# Minibinder swaps against a Fusobacterium MmcQ family protein

A loop histidine on the target, an MmcQ family protein from Fusobacterium, meets both the second helix and the last residue of a 64-residue minibinder. The site around it is rich in tryptophans, tyrosines and lysines.

Target sequence: MRELNNFIKDRKIDFKKLEEFGFELIDNSYYYYTSLLKNQFKMSVKISLDNSIFTEIIDTETNEPYILHLLEMKRSGYSEKVYKAYSEILAKIQKECFEDEIFKANYTKEIVAYIKNKYGDKLEFLWEKSPKNAVVRRKSSKKWYAVILTVSKRKLNLDCDEIIEVINLHNIAEEMKKLIDNKKYFPAYHMNKKYWCTICLDGTVELEEIYKLIDISYELAK

Starting binder: MKDFKSMTEEELMEFLRSVIIEKLGYDEDNEDDEEEIEVIAAFARWNYEEYEDPEDFVEDIKNN

Predicted starting complex, target first:
């Protein structure tokens, strides 16, 4: 069996969907079996409750493990067919049985819910290779009024390597000068530091204060 | 320095990337650095109109 660590990255298992897809729970792991290329191969997928995923392909004629589809430098036309069929099954499982969980902090989940409930807006993920960067736009203007991303505290000039979730919010320059203290409210990461601030989503600023700042940023985005 | 508003799309992206690479000390032949450069450049591309002067952008990147 081969472990697929990147398969579950930034995703959460939906166990009900696993069962609906055809997985069976055996000894604290979910198992799924299927055939590839008109029964020439048997594919197994094991998903452990600790979010590890393993796969195996068995050649039905020899009853031996098949690995040539995984050796990129040695793939031929036939092993490429096996790889494509294998990859299509994995993609289907990922799409149907997993939910995106890019941001994990409770503070961030509360903010996302606030934005959805009050404005009907959702996170947009514009960078496929950098999925931990999301924007929120006001529908009428298409202007950004919030950015949610992960950053090392060291990038905020804190002497710490902890990776945290933050929100960037917009304000007028006069209010921003009053707000920035490099303790609760930082000059914006990645954005114009005159008009944007960064707030750590770790409880140092109360949610009610953040909501007020979100509302200000939303009104500026007209 | 050329005014932001007179730059073509290609000129703007070249300028934004060059500032990011130089001021933050990135190596664009390094895959991890290139991924960061792309994100920072995309944010800068989105909000470049908030800068009155390209020198304000350079200062923001220097302090990023």

Every structure and binding outcome here is computed, and none is measured. Each mutant is compared with the parent sequence, meaning the best design up to that point. Residues numbered up to 64 are the binder's, and those above 100, such as that histidine, H190, are the target's.

## Helix 2 and the following loop

W46→E replaces a helix 2 tryptophan that rests against target W144. With this swap, the predicted association seems to hold, and the parent sequence stays. E46 still touches W144 and adds a hydrogen bond to its backbone. Elsewhere, E38 meets W127 while E50 loses its hydrogen bond to W196, so gains and losses may cancel.

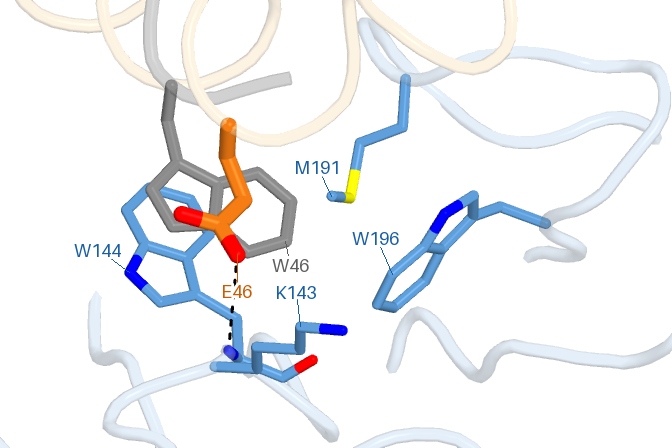
W46→E beside K143 and W144, with the old side chain gray, the new one orange and target residues blue. Throughout, dashed lines are the polar contacts of just the one model drawn; the description keeps to bonds found in a majority of the models.

Y51→N changes the loop tyrosine that lies against target N192. The swap greatly weakens predicted binding. The mutant cannot be placed reliably on the target, but a small amide probably lacks the broad surface that the ring offers N192.

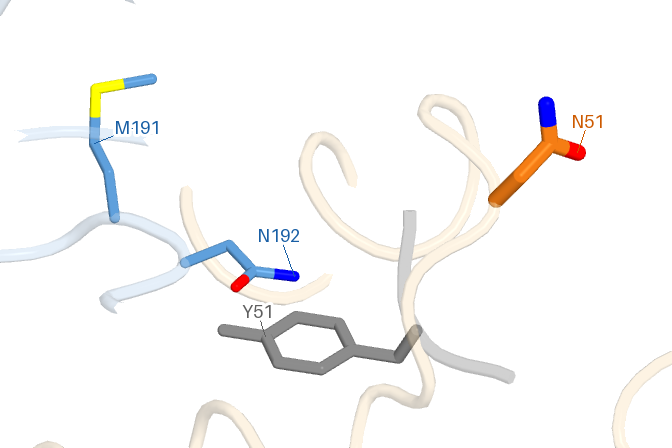
Y51→N, overlaid on the parent's pose, near target M191 and N192.

F43→S changes the helix 2 phenylalanine seated among target W127, W144, V147 and H190. The computed call is worse. No dependable pose emerges, and serine presumably leaves this largely aromatic pocket unfilled.

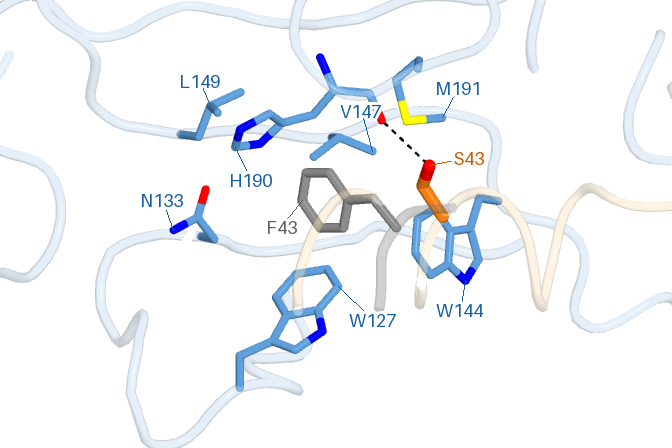
F43→S among target W127, W144, V147 and H190.

## The target's H190 to W196 stretch

D60→Q alters a helix 3 aspartate that touches target K193 and hydrogen-bonds to its backbone. This mutant is predicted to bind less strongly than the parent sequence. Its placement is uncertain, though a longer side chain may fit that backbone bond poorly.

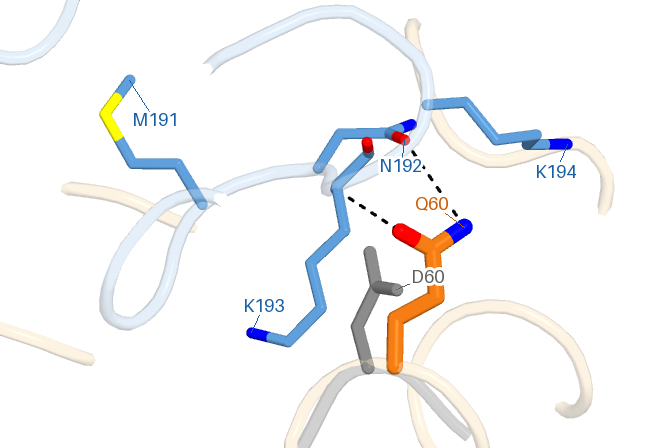
D60→Q near target N192, K193 and K194.

E50→F/N64→F replaces two polar residues. E50, on helix 2, hydrogen-bonds to target H170 and W196 and leans on Y195, while the terminal N64 touches Y189 and hydrogen-bonds to H190 and K193. With both swaps, the modelled association seems to deteriorate. There is no trustworthy pose. Phenylalanine cannot supply the side-chain hydrogen bonds, but the pair does not show which swap is responsible.

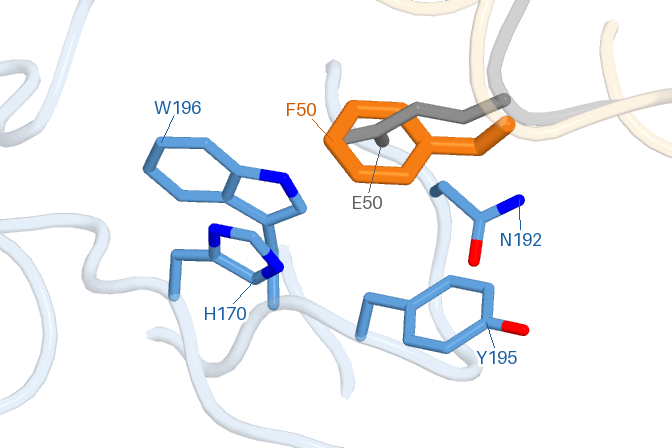
E50→F near target H170, Y195 and W196.

E50→N puts a shorter, neutral residue in place of the glutamate that reaches H170, Y195 and W196. It sharply weakens predicted binding. The new contacts are unresolved, and asparagine may simply be too short to span the gap.

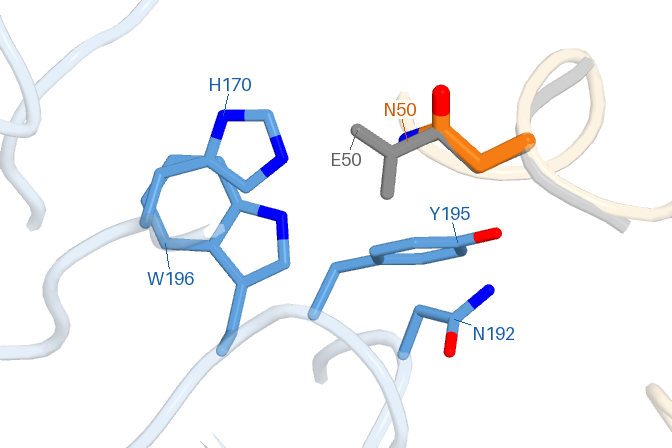
E50→N, overlaid on the parent's pose, near target H170, Y195 and W196.

N47→L changes a helix 2 asparagine that only grazes target M191 and N192. The computed call is far worse. The binder finds no settled position, and such faint original contacts do not explain so large a loss. A branched, wholly nonpolar side chain may be unsuited to this spot.

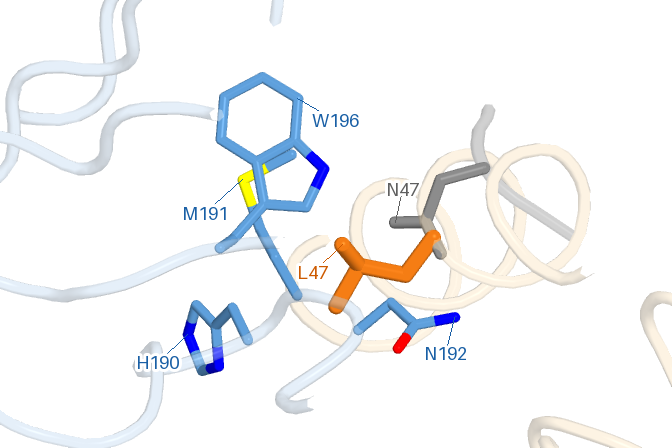
N47→L, overlaid on the parent's pose, near target M191, N192 and W196.

I40→N/N47→L pairs the same leucine with a swap of the helix 2 isoleucine that contacts target H190. The mutant is expected to bind much less strongly than the parent sequence. It too lacks a reliable pose. Because N47→L is so costly alone, the effect of I40→N cannot be read.

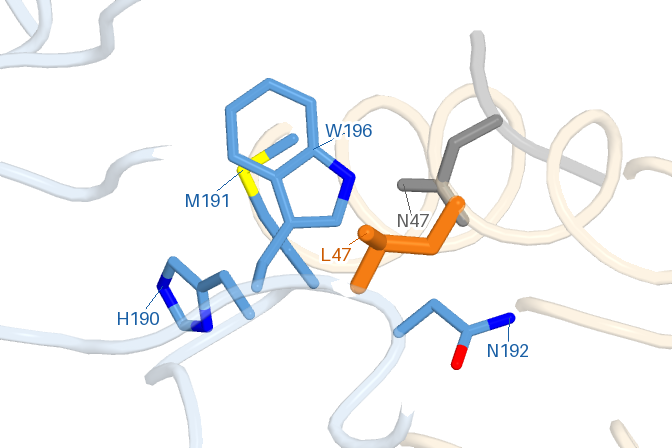
N47→L from the double mutant, overlaid on the parent's pose, near target H190, M191 and N192.

D60→E lengthens the aspartate at the K193 backbone by one carbon and keeps its charge. With this swap, the predicted association seems to deteriorate. No firm geometry is available, but since glutamine and glutamate both lose ground, aspartate's short reach probably matters and charge alone is not enough.

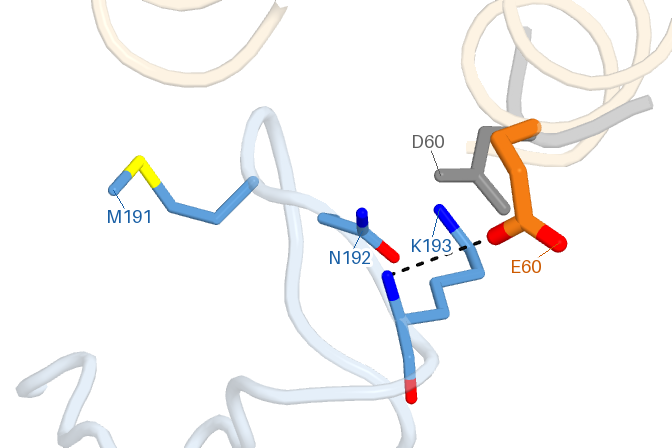
D60→E near target N192 and K193.

E50→S/Y51→T puts small hydroxyl side chains in place of the glutamate facing H170, Y195 and W196 and the tyrosine on N192. The pair greatly weakens modelled binding. Its pose is undetermined, and the result agrees with the earlier cost of shortening either residue.

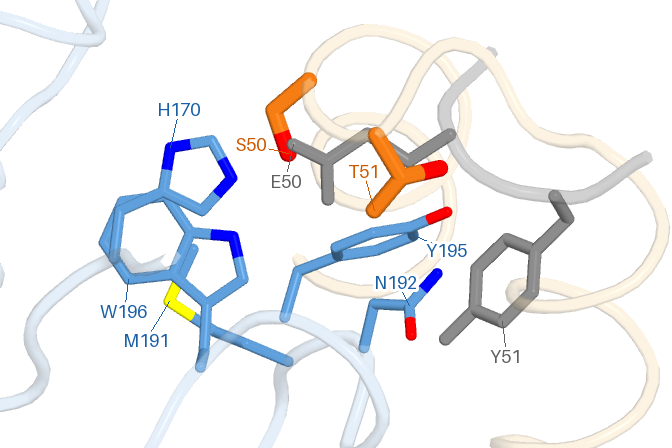
E50→S/Y51→T, overlaid on the parent's pose, near target H170, N192, Y195 and W196.

A42→Q/E50→V enlarges the helix 2 alanine against target W127 and trades the same glutamate for valine. The computed call is far worse. No convincing complex forms in the model. Crowding at W127, lost reach at position 50, or both could be responsible.

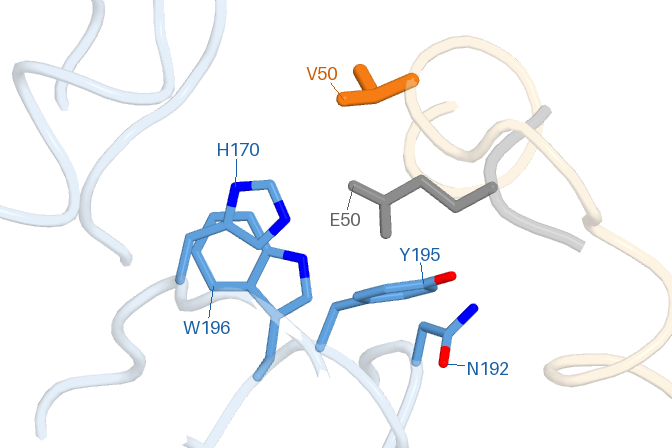
E50→V, overlaid on the parent's pose, near target H170, Y195 and W196.

## The target's W127 and W144 loops

E35→A trims a helix 2 glutamate that brushes target K129 and S130. In the prediction, this mutant seems to bind more strongly than the parent sequence, and it becomes the new parent. The backbone of A35 hydrogen-bonds to S130, while E38 gains contact with W127 and W46 with K143. Alanine is small and favors helices, which may let this end of the helix settle against the target loop.

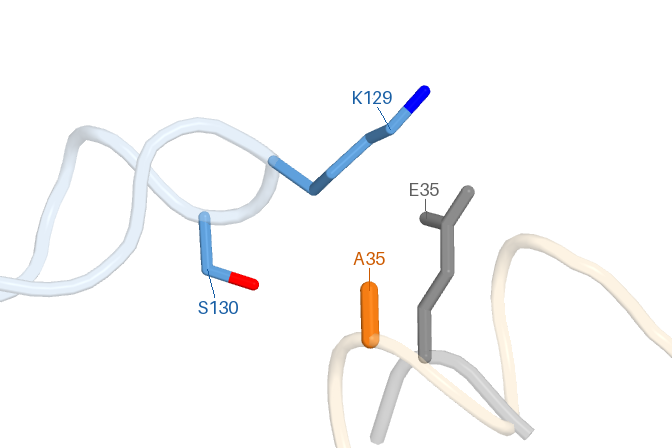
E35→A beside target K129 and S130.

E38→F/W46→M changes the helix 2 glutamate now on W127 and the tryptophan on K143 and W144. With the pair, the computed association seems to deteriorate. F38 keeps W127, M46 keeps only W144, and F43 picks up N133. However, A35 loses its bond to S130 and V39 leaves W127, suggesting a shift of the helix that cannot be assigned to either swap.

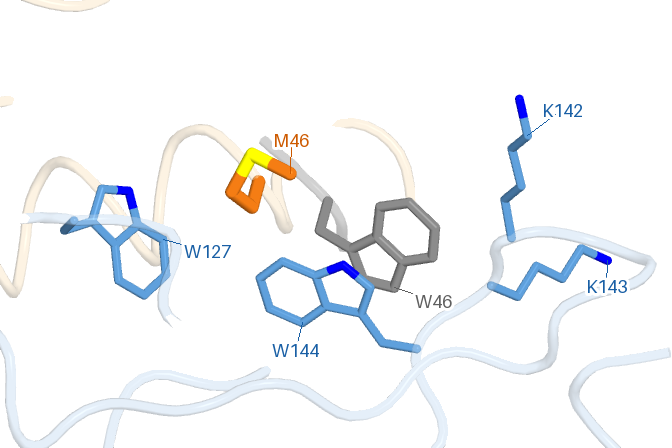
W46→M near target K142, K143 and W144.

W46→E again replaces the tryptophan, which touches K143 and W144 in the A35 background. The swap improves predicted binding and is carried forward. E46 stays against W144, and D60 trades simple contact with K193 for a salt bridge, although N47 loses a hydrogen bond to W196 and N64 leaves Y189. An acid may suit the nearby K142 and K143, but no salt bridge to them appears. The same swap is neutral in the starting binder, so its benefit seems to depend on A35.

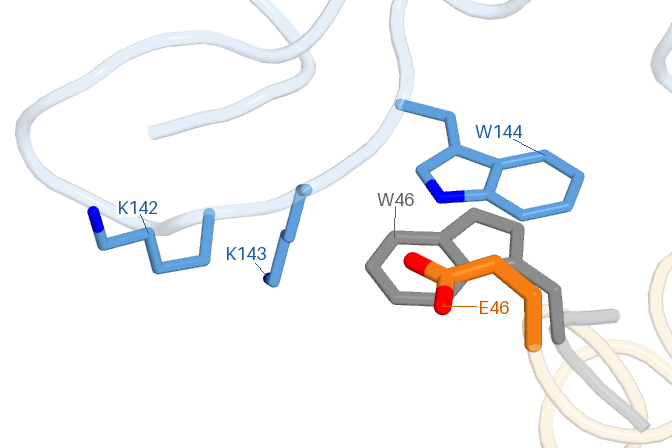
W46→E near target K142, K143 and W144.

## Helix 2 along the target's tryptophans

E50→F, this time alone, replaces the glutamate that bonds to H170 and W196 and touches Y195. The computed call is no real difference, and the parent sequence keeps E50. F50 lies against H170, N192, Y195 and W196, and N47 engages M191 and N192, while the D60 salt bridge disappears. The ring's broad contact may make up for the lost hydrogen bonds. This hints that N64→F causes the loss in the earlier pair, though the backgrounds differ.

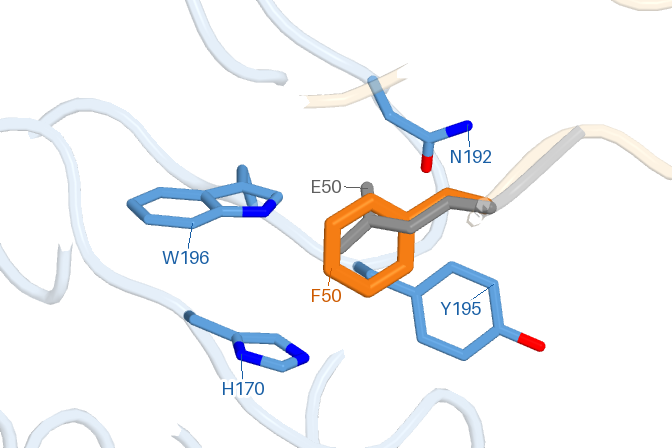
E50→F among target H170, N192, Y195 and W196.

A42→L enlarges the alanine that sits against W127. This mutant is predicted to bind less strongly than the parent sequence. L42 also reaches L126 and W144, and E38 exchanges its packing against W127 for a backbone hydrogen bond. Both the A35 bond to S130 and the D60 salt bridge are lost, so the added bulk probably nudges the binder out of position.

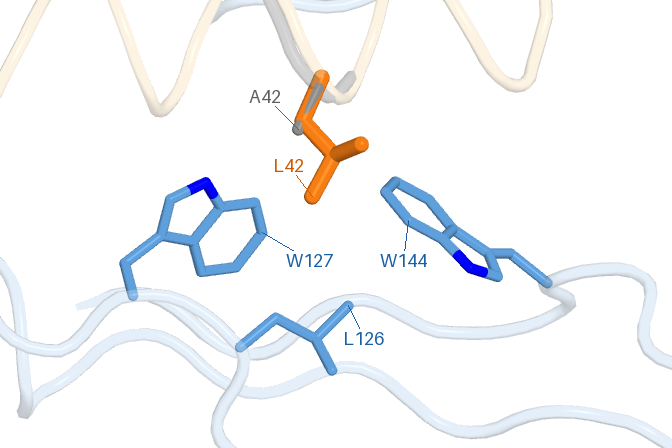
A42→L beside target L126, W127 and W144.

S6→D/N47→H changes a loop serine with no consistent target contact and the asparagine that now rests on W196. With these swaps, the predicted association seems to improve, and both are kept. H47 nestles among W144, M191 and W196, while D6 makes no lasting contact. E50 and D60 gain contact with N192, and N63 with K193, although E50 loses its bond to H170 and N64 its packing against H190. A flat, polar ring at position 47 is a plausible explanation, but neither swap is tested alone.

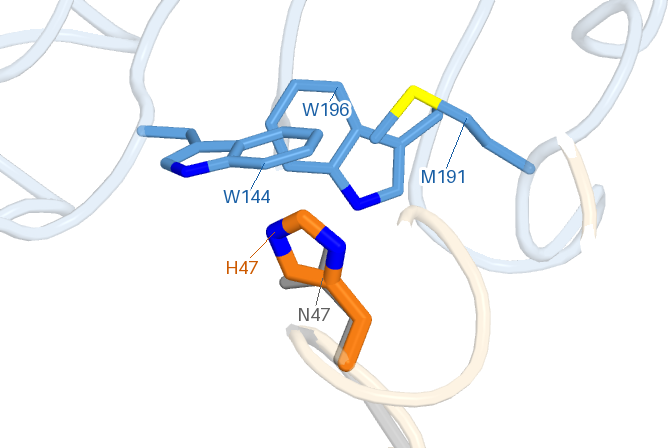
N47→H among target W144, M191 and W196.

## The whole interface

The best design overall carries S6→D/E35→A/W46→E/N47→H. It is predicted to bind far better than the starting binder, and its interface is modelled with confidence.

Final binder: MKDFKDMTEEELMEFLRSVIIEKLGYDEDNEDDEAEIEVIAAFAREHYEEYEDPEDFVEDIKNN

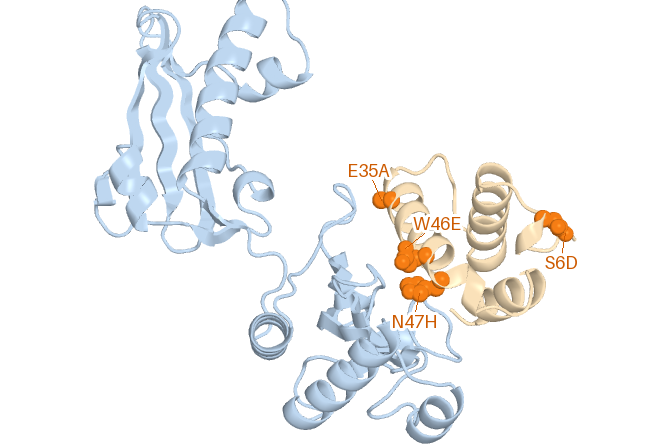
The final complex, with the target pale blue, the binder pale orange and side chains that differ from the start as orange spheres.

The predictions favor a binder that lays helix 2 across the target's tryptophans, with an aromatic F43 among W127, W144, V147, H190 and M191, flanked by nonpolar V39 and I40. They favor alanine at positions 35 and 42 and, alongside A35, glutamate at 46. Histidine suits position 47, at least together with D6. Position 50 appears to need reach toward Y195 and W196, which either glutamate or phenylalanine supplies. Along the H190 to K193 loop, the favored residues are tyrosine at 51, the short aspartate at 60 and, less certainly, a hydrogen-bonding asparagine at 64.

The same predictions argue against serine at 43, short side chains at 50 or 51, leucine at 42 or 47, and lengthening the side chain at 60.